Fitting a helical minibinder to a glutathione S-transferase domain protein

A protein surface that mixes charged side chains with exposed backbone and small nonpolar patches poses an awkward chemical problem. A binder has to push water aside to sit there, and each polar group it covers needs a new partner or continued access to solvent. The site considered here, on a glutathione S-transferase domain protein from Actinomycetota, is such a mixture. All the structures and binding outcomes below are predicted by computer, and none has been measured in a laboratory.

The target sequence: MTIYHIASRTDWTDALTTGAYHVSTRGRTVEQEGFIHASTAPQVAGVANAYYADAEDLVLLVIDPERLTAPLRYDAVPGADEPFPHIYGPLNADAVTGTAELRRDADGRYVFEG

The starting minibinder, 75 residues long: MKEKLKELEDAFVENKQAFQKRRRLAIELAEEKGEEAVEEVEKIIRKLFQEMWKAFREEREKLLEEEEEEEEEER

This is the structural model for those sequences.
């Protein structure tokens, strides 16, 4: 099942040159968090609005979990109805099969159709 | 074998979770001493994580090579 990660375009561009992406959330690395936060398709908009509402220049990484080098686990998160995918290690760039745009609606809220 | 890979992954995840708990405590103690202490602890933590990650990748590659050899012998 495809999973997604909200990235700054700069961080993703840097990862393309090194082959590995180390950012978990805004300003925190996988070393600091212990894992990279990811989302299923229904979870993307909620995460974008909760943690990235004031951010600009975002790109949505489309990830094939079968290509991941690091272990993937679905962990329960307090306050969430569904578990979230967590990538326990750096995200190898060749697991990202594409990118998508996060667009805003008329009210300025992020939306994602999948 | 898929079971050996899963066992390696489970152990790595468990070690990461335990490491994060100890990291949190180490950072809290360093904060009492100031930002220079926090930076030093974070550098040590990054190095330890990188070593743990390297060990995981090396063992994972070894298991994948063993699986390929077993498949070739069964052909």
């Amino acid at each position: 099942m495809t999973i997604y990660h909200i990235a700054s375009r700069t961080d993703w561009t840097d990862a393309l040159t090194t082959g590995a992406y180390h950012v978990s959330t805004r300003g925190r690395t996988v070393e600091q968090e212990g894992f990279i936060h990811a989302s299923t398709a229904p979870q993307v908009a909620g995460v974008a609005n909760a943690y990235y509402a004031d951010a600009e220049d975002l790109v949505l990484l489309v990830i094939d979990p079968e290509r991941l080098t690091a272990p993937l686990r679905y962990d329960a998160v307090p306050g969430a109805d569904e578990p979230f995918p967590h990538i326990y290690g750096p995200l190898n760039a060749d697991a990202v099969t594409g990118t998508a745009e996060l667009r805003r609606d008329a009210d300025g809220r992020y939306v994602f159709e999948g | 074998m898929k079971e050996k890979l899963k066992e390696l992954e489970d152990a790595f995840v468990e070690n990461k979770q335990a490491f994060q708990k100890r990291r949190r405590l180490a950072i809290e103690l360093a904060e009492e001493k100031g930002e220079e202490a926090v930076e030093e602890v974070e550098k040590i933590i990054r190095k330890l994580f990188q070593e743990m990650w390297k060990a995981f990748r090396e063992e994972r590659e070894k298991l994948l090579e063993e699986e390929e050899e077993e498949e070739e012998e069964e052909r």

The binder meets the target with two helices. Helix 1 runs from the target's Pro71 and Arg73, past Tyr88, to the stretch from Gln32 to Gly34. Helix 2 lies against the target's Val30 and Glu31 and the loops carrying Pro90 and Thr69 to Pro71. In each round, a script makes one or more swaps in the reference, meaning the best design so far.

Round 1 combines D10N, V13L and I45K. The binder's Asp10 forms a salt bridge with target Arg73, its Val13 nestles against target Pro71, Arg73 and Tyr88, and its Ile45 only grazes target Glu31. The predicted effect is strongly negative, and the variant has no reliable placement on the target. Losing the charge pair or crowding position 13 could each be responsible, but the swaps cannot be separated here.

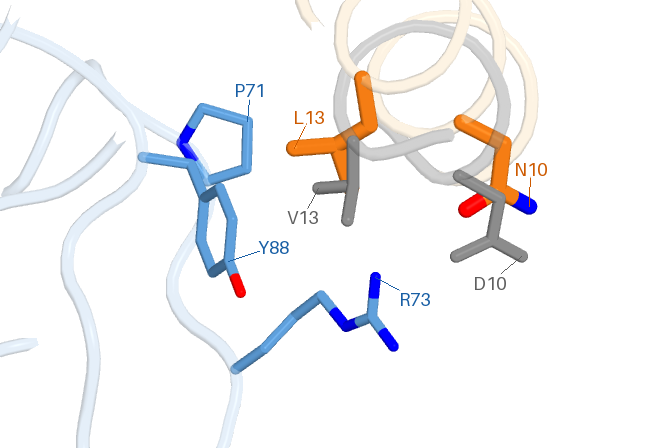
V13L and D10N near target Pro71, Arg73 and Tyr88, with old side chains in gray, new ones in orange and target residues in blue. The close-ups each come from a single predicted structure, whose polar contacts are dashed; some don't hold up in repeat predictions, and the text doesn't count them.

Round 2 tries F12P, Q17M and R60T. On the binder, Phe12 rests on target Pro71, Gln17 hydrogen-bonds to target Tyr88, and Arg60 lies against target Thr69. This variant is expected to be a much weaker binder, and its position is uncertain. Proline is a plausible culprit, since it lacks the backbone NH that a helix relies on, though the other swaps may contribute.

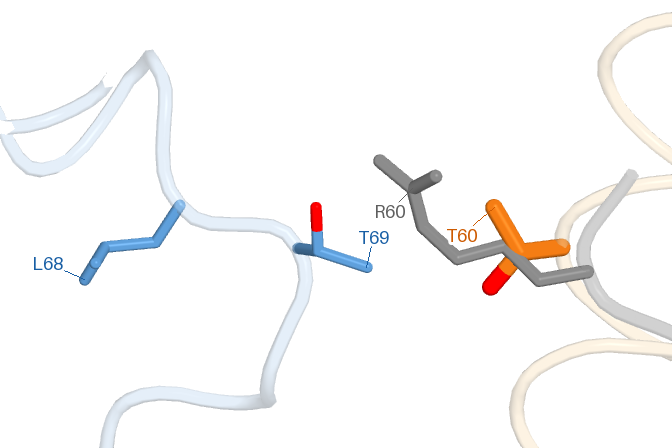
R60T beside target Leu68 and Thr69, with the variant laid onto the earlier design's pose.

Round 3 makes the single swap Q20K. The binder's Gln20 hydrogen-bonds to the backbone of target Gln32 and Glu33 and sits against Gly34. The result is inferior by the score, with no dependable bound arrangement, so the starting design remains the reference. Lysine's charged tip may be costly to strip of water this close to the target's backbone, even with glutamates nearby.

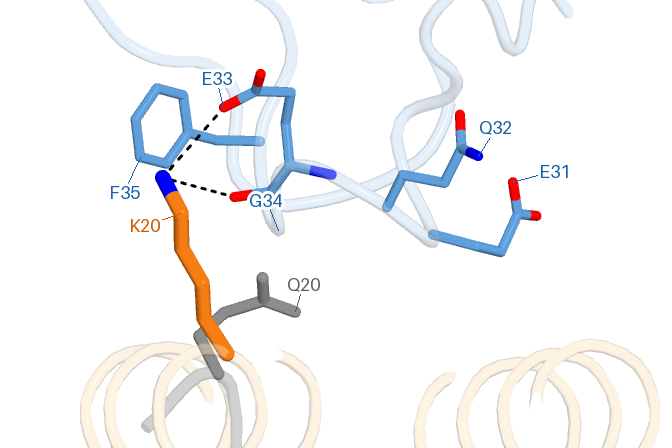
Q20K alongside the target stretch from Glu31 to Phe35.

Round 4 tests K16V, one turn away on helix 1. The binder's Lys16 touches target Gly34 and hydrogen-bonds to its backbone. The predicted effect is strongly positive, and this design becomes the reference. Val16 gives up the hydrogen bond and fits against both Gly34 and Tyr88 of the target. Meanwhile, binder Phe49 shifts from target Pro90 to Gly34, and binder Trp53 loses contact with target Thr69. Glycine leaves its backbone open to close approach, and a compact nonpolar group probably covers it and the nearby aromatic ring at less cost than a flexible, charged lysine.

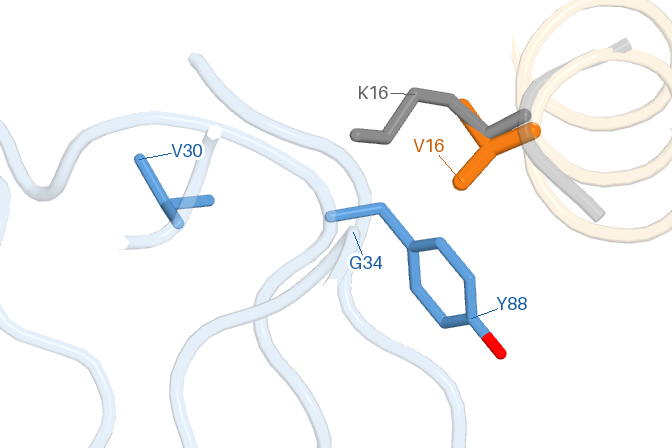
K16V with target Val30, Gly34 and Tyr88.

Round 5 brings R46N to helix 2, where the binder's Arg46 leans on target Glu31. The variant is expected to be a stronger binder, so Asn46 joins Val16 in the reference. Asparagine still touches Glu31, while a contact between binder Phe12 and target Tyr88 drops away. These contacts do not explain the gain, although a shorter side chain may have less freedom to lose on binding.

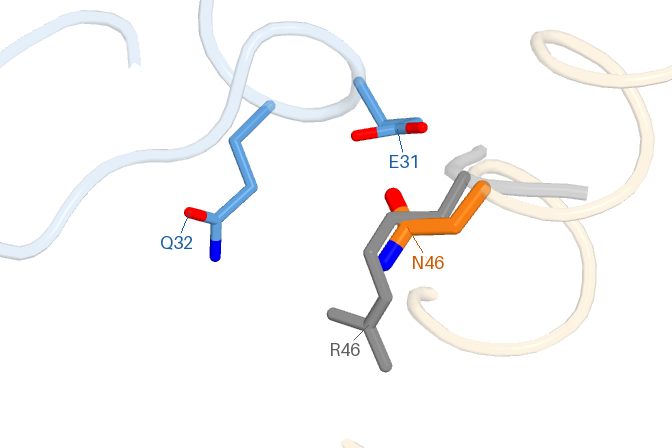
R46N next to target Glu31 and Gln32.

Round 6 groups R23T, F49K and W53N. Binder Arg23 touches target Gln32 and sits near the similarly charged target Arg28. Binder Phe49 covers target Val30, Glu31 and Gly34, and binder Trp53 spans target Thr69, Ala70, Gly89 and Pro90 in the current model. By the score, the variant is far inferior, and no convincing complex emerges. Removing both aromatic rings probably strips helix 2 of much of its packing surface, though no single swap can be blamed.

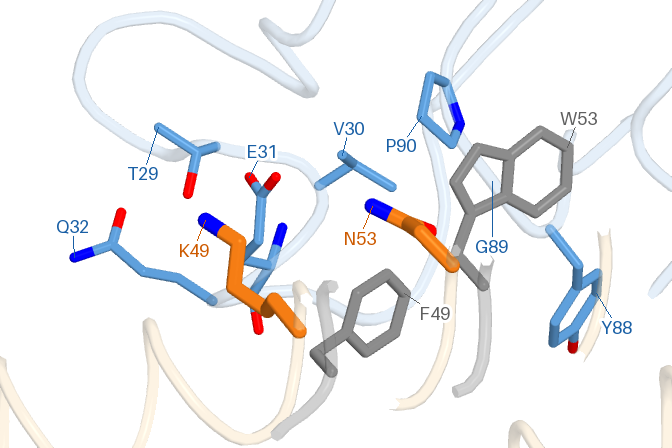
W53N and F49K near target Val30, Glu31, Gly89 and Pro90, with the variant laid onto the earlier design's pose.

Round 7 makes F56L, where the binder's Phe56 lies against target Pro71. The predicted effect is negative, and the swap is dropped. Leu56 still reaches Pro71, but binder Trp53 loses target Gly89 and binder Arg60 loses target Thr69. Binder Phe12 regains target Tyr88, and binder Lys6 comes close to the positive charge of target Arg73. A flat aromatic face often pairs well with proline, and leucine may support the surrounding packing less well.

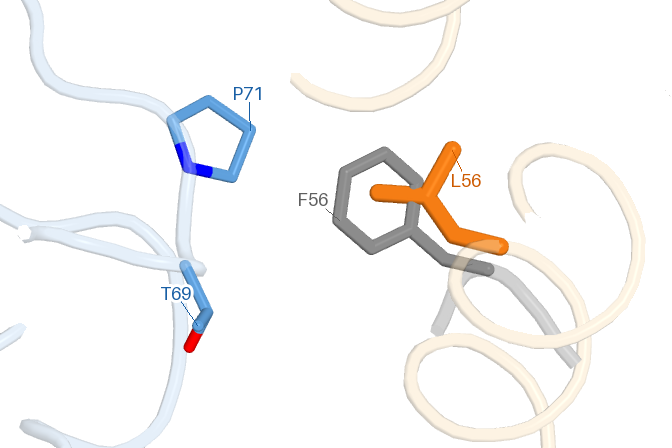
F56L beside target Thr69 and Pro71.

Round 8 tries Q50K, at a binder glutamine that touches target Glu31. The predicted effect is roughly neutral, so the reference stays. Lys50 keeps that contact without forming a salt bridge, which suggests that an opposite charge nearby is not enough to help.

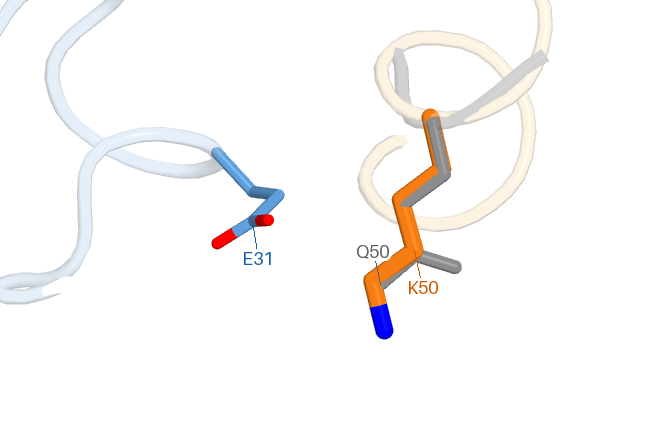
Q50K next to target Glu31.

Round 9 tests V13W, replacing the binder valine that sits among target Pro71, Arg73 and Tyr88. A much weaker binder is expected, and the model cannot place it with confidence. Tryptophan is probably too large for the space and holds the helix away from the target.

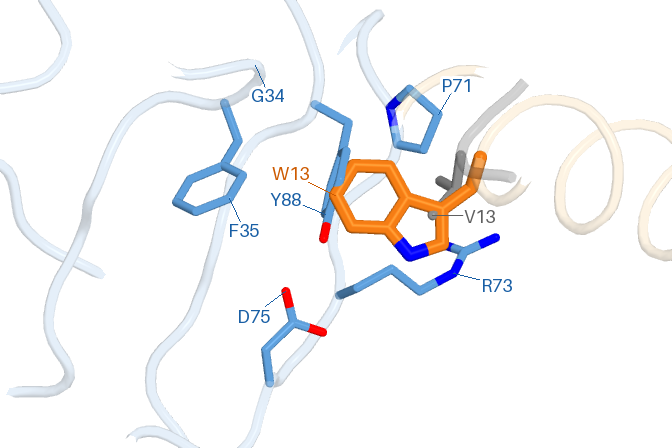
V13W near target Pro71, Arg73 and Tyr88, with the variant laid onto the earlier design's pose.

Round 10 makes V13Y, starting from the same valine and its contacts with target Pro71, Arg73 and Tyr88. The variant is far inferior by the score and has no trustworthy bound position. Tyrosine is smaller than tryptophan and offers a hydroxyl group, but its ring apparently still needs too much room.

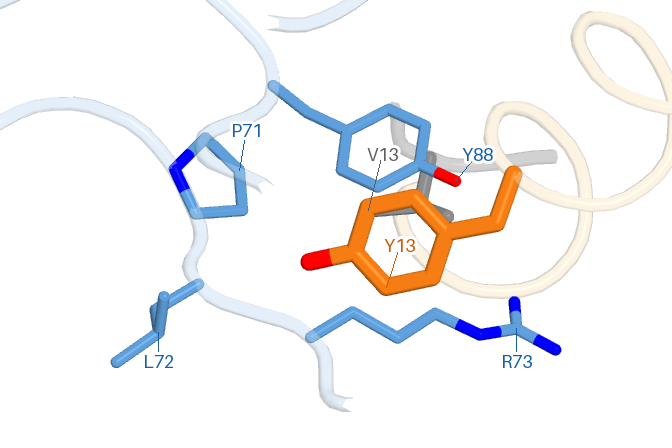
V13Y with target Pro71, Leu72, Arg73 and Tyr88.

Round 11 combines E9D, V13L and R60H. Binder Glu9 touches target Pro71, binder Val13 occupies its usual niche, and binder Arg60 rests on target Thr69 and hydrogen-bonds to its backbone. The predicted effect is strongly negative, leaving the new contacts undetermined. Both variants containing Leu13 fare badly, which fits a tight size limit, but neither tests leucine alone.

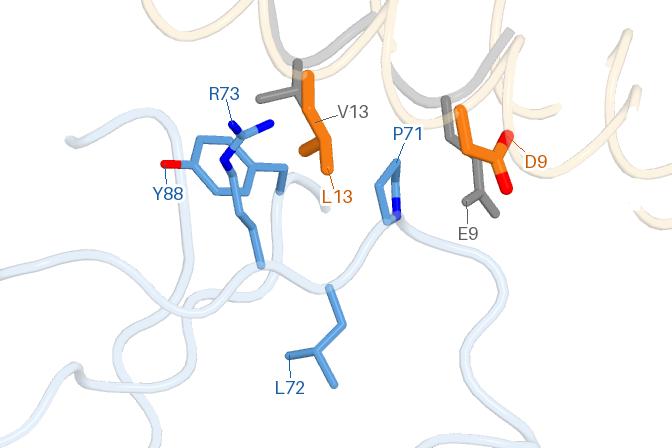
V13L and E9D near target Pro71, Leu72, Arg73 and Tyr88.

Round 12 tries F12K, at the helix 1 ring that rests on target Pro71. This design is expected to be a far weaker binder, and it finds no well-defined place on the target. Lysine is normally comfortable in a helix, so the likelier problem is trading nonpolar cover for a charge. Loss of the same ring may also matter in round 2.

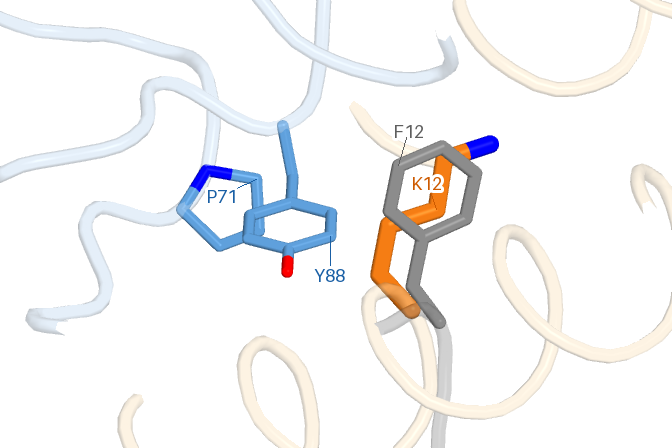
F12K beside target Pro71 and Tyr88.

Round 13 brings together Q17R, Q20M and N46V. Binder Gln17 hydrogen-bonds to target Tyr88, and binder Asn46 touches target Glu31. Binder Gln20 now hydrogen-bonds to the backbone of target Gln32 and lies over Glu33 and Gly34. The variant is about level by the score and is not kept. Arg17 retains the bond to Tyr88, lies against it and adds a salt bridge to target Asp75. Met20 covers Glu33 and Gly34 without the backbone bond, and Val46 still meets Glu31. The swaps may offset each other, or each may matter little.

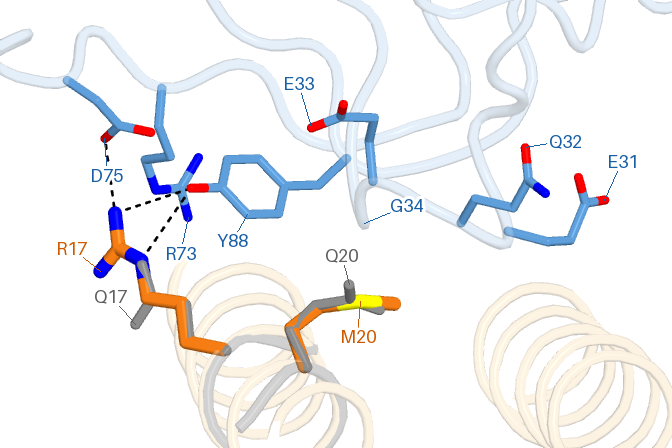
Q20M and Q17R with target Glu33, Gly34, Asp75 and Tyr88.

Round 14 combines E3R, Q20M and E74A. The binder's Glu3 and Glu74 have no lasting contact with the target, while its Gln20 meets target Gln32, Glu33 and Gly34 as before. The result is superior by the score, and all three swaps enter the reference. Met20 lies across Glu33 and Gly34, and Arg3 and Ala74 remain away from the interface. An uncharged, flexible methionine may suit this patch in a way that lysine does not. However, it brings no net gain in round 13, and the distant swaps make the binder less negative, which could help against an acidic target. The credit belongs to the set.

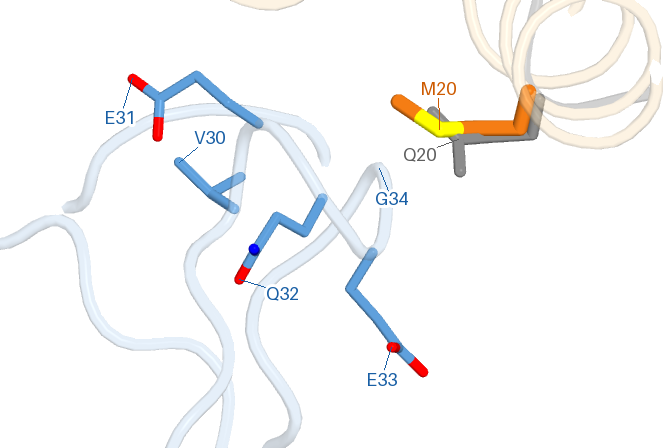
Q20M alongside the target stretch from Val30 to Gly34.

Round 15 makes R57M, where the binder's Arg57 only brushes target Thr69. Predicted binding is essentially unchanged, and the reference keeps its arginine. Met57 settles against Thr69, but this contact may be too peripheral to add much.

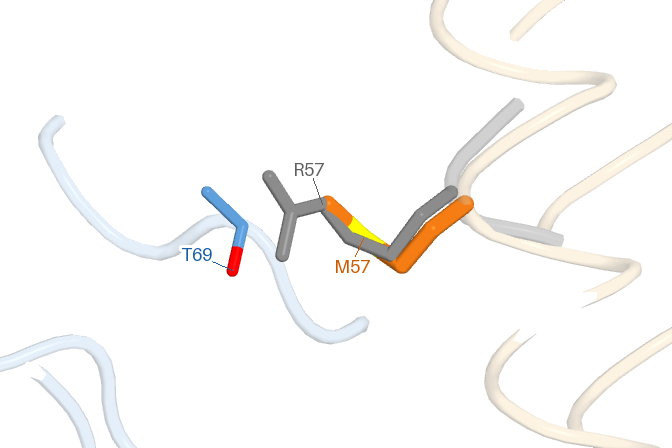
R57M next to target Thr69.

Round 16 tries E9R, M20I and F49W. Binder Glu9 touches target Pro71, binder Met20 covers target Glu33 and Gly34, and binder Phe49 meets target Val30, Glu31 and Gly34. The predicted effect is about neutral, and the swaps are not carried forward. Arg9 and Ile20 keep their predecessors' contacts. Trp49 stays on Val30 and Glu31 and gains a hydrogen bond to Glu31, but leaves Gly34. Binder Asn46 also loses Glu31, and binder Trp53 loses target Gly89, so gains and losses may cancel.

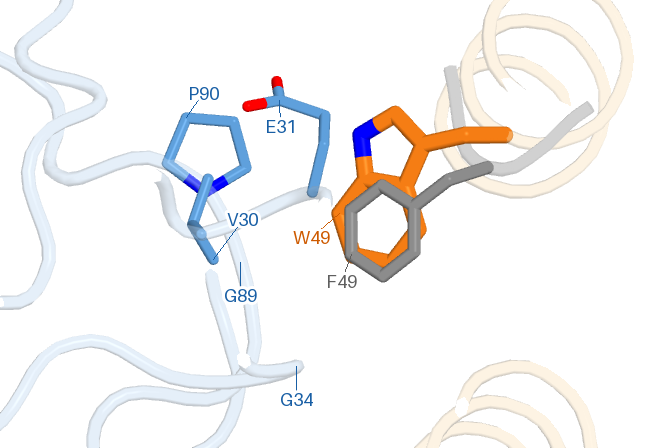
F49W among target Val30, Glu31, Gly34, Gly89 and Pro90.

Round 17 tests E39R, at a helix 2 glutamate with no persistent target contact. The variant is about equal by the score, and the reference stands. Arg39 does not engage the target either, which suggests that added positive charge is not a benefit everywhere on the binder.

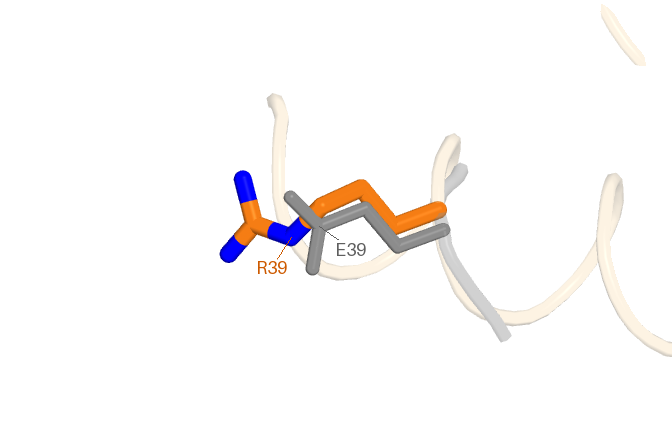
E39R, with no target residue close enough to be drawn.

The best design overall comes from round 14 and carries E3R, K16V, Q20M, R46N and E74A. It is expected to be a much stronger binder than the starting design, and its interface is modelled with confidence.

Its sequence: MKRKLKELEDAFVENVQAFMKRRRLAIELAEEKGEEAVEEVEKIINKLFQEMWKAFREEREKLLEEEEEEEEEAR

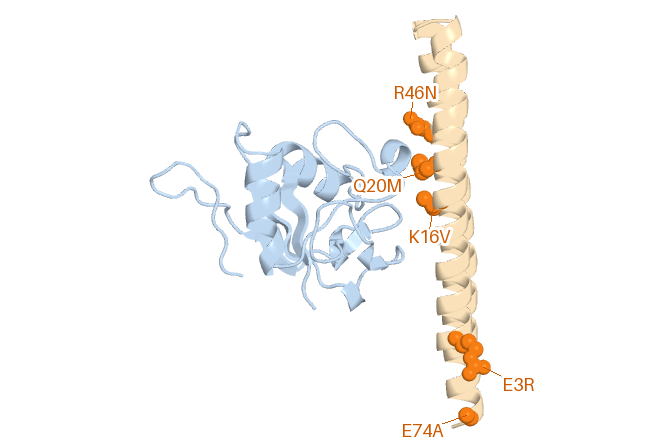
The whole final complex, with the target in pale blue, the binder in pale orange and the side chains that differ from the start as orange spheres.

For this target, the predictions favor compact nonpolar side chains in the middle of helix 1, with aromatic rings around them. Valine suits binder position 13, among target Pro71, Arg73 and Tyr88, and position 16, over target Gly34 and Tyr88, where it gives the clearest predicted gain. Binder Phe12 and Phe56 are worth keeping against target Pro71. Rings also appear favored at binder position 49, by target Val30 and Glu31, and position 53, across the loops bearing target Ala70 and Pro90, although that evidence comes from combined swaps.

Around this core, the predictions favor an uncharged residue such as methionine at binder position 20 and asparagine over arginine at 46. The best design also retains the salt bridge from its Asp10 to target Arg73 and the hydrogen bond from its Gln17 to target Tyr88, neither tested alone. The choices to avoid are bulky rings at binder position 13, lysine at 12, 16 or 20, leucine at 56, and probably proline within the contact helices.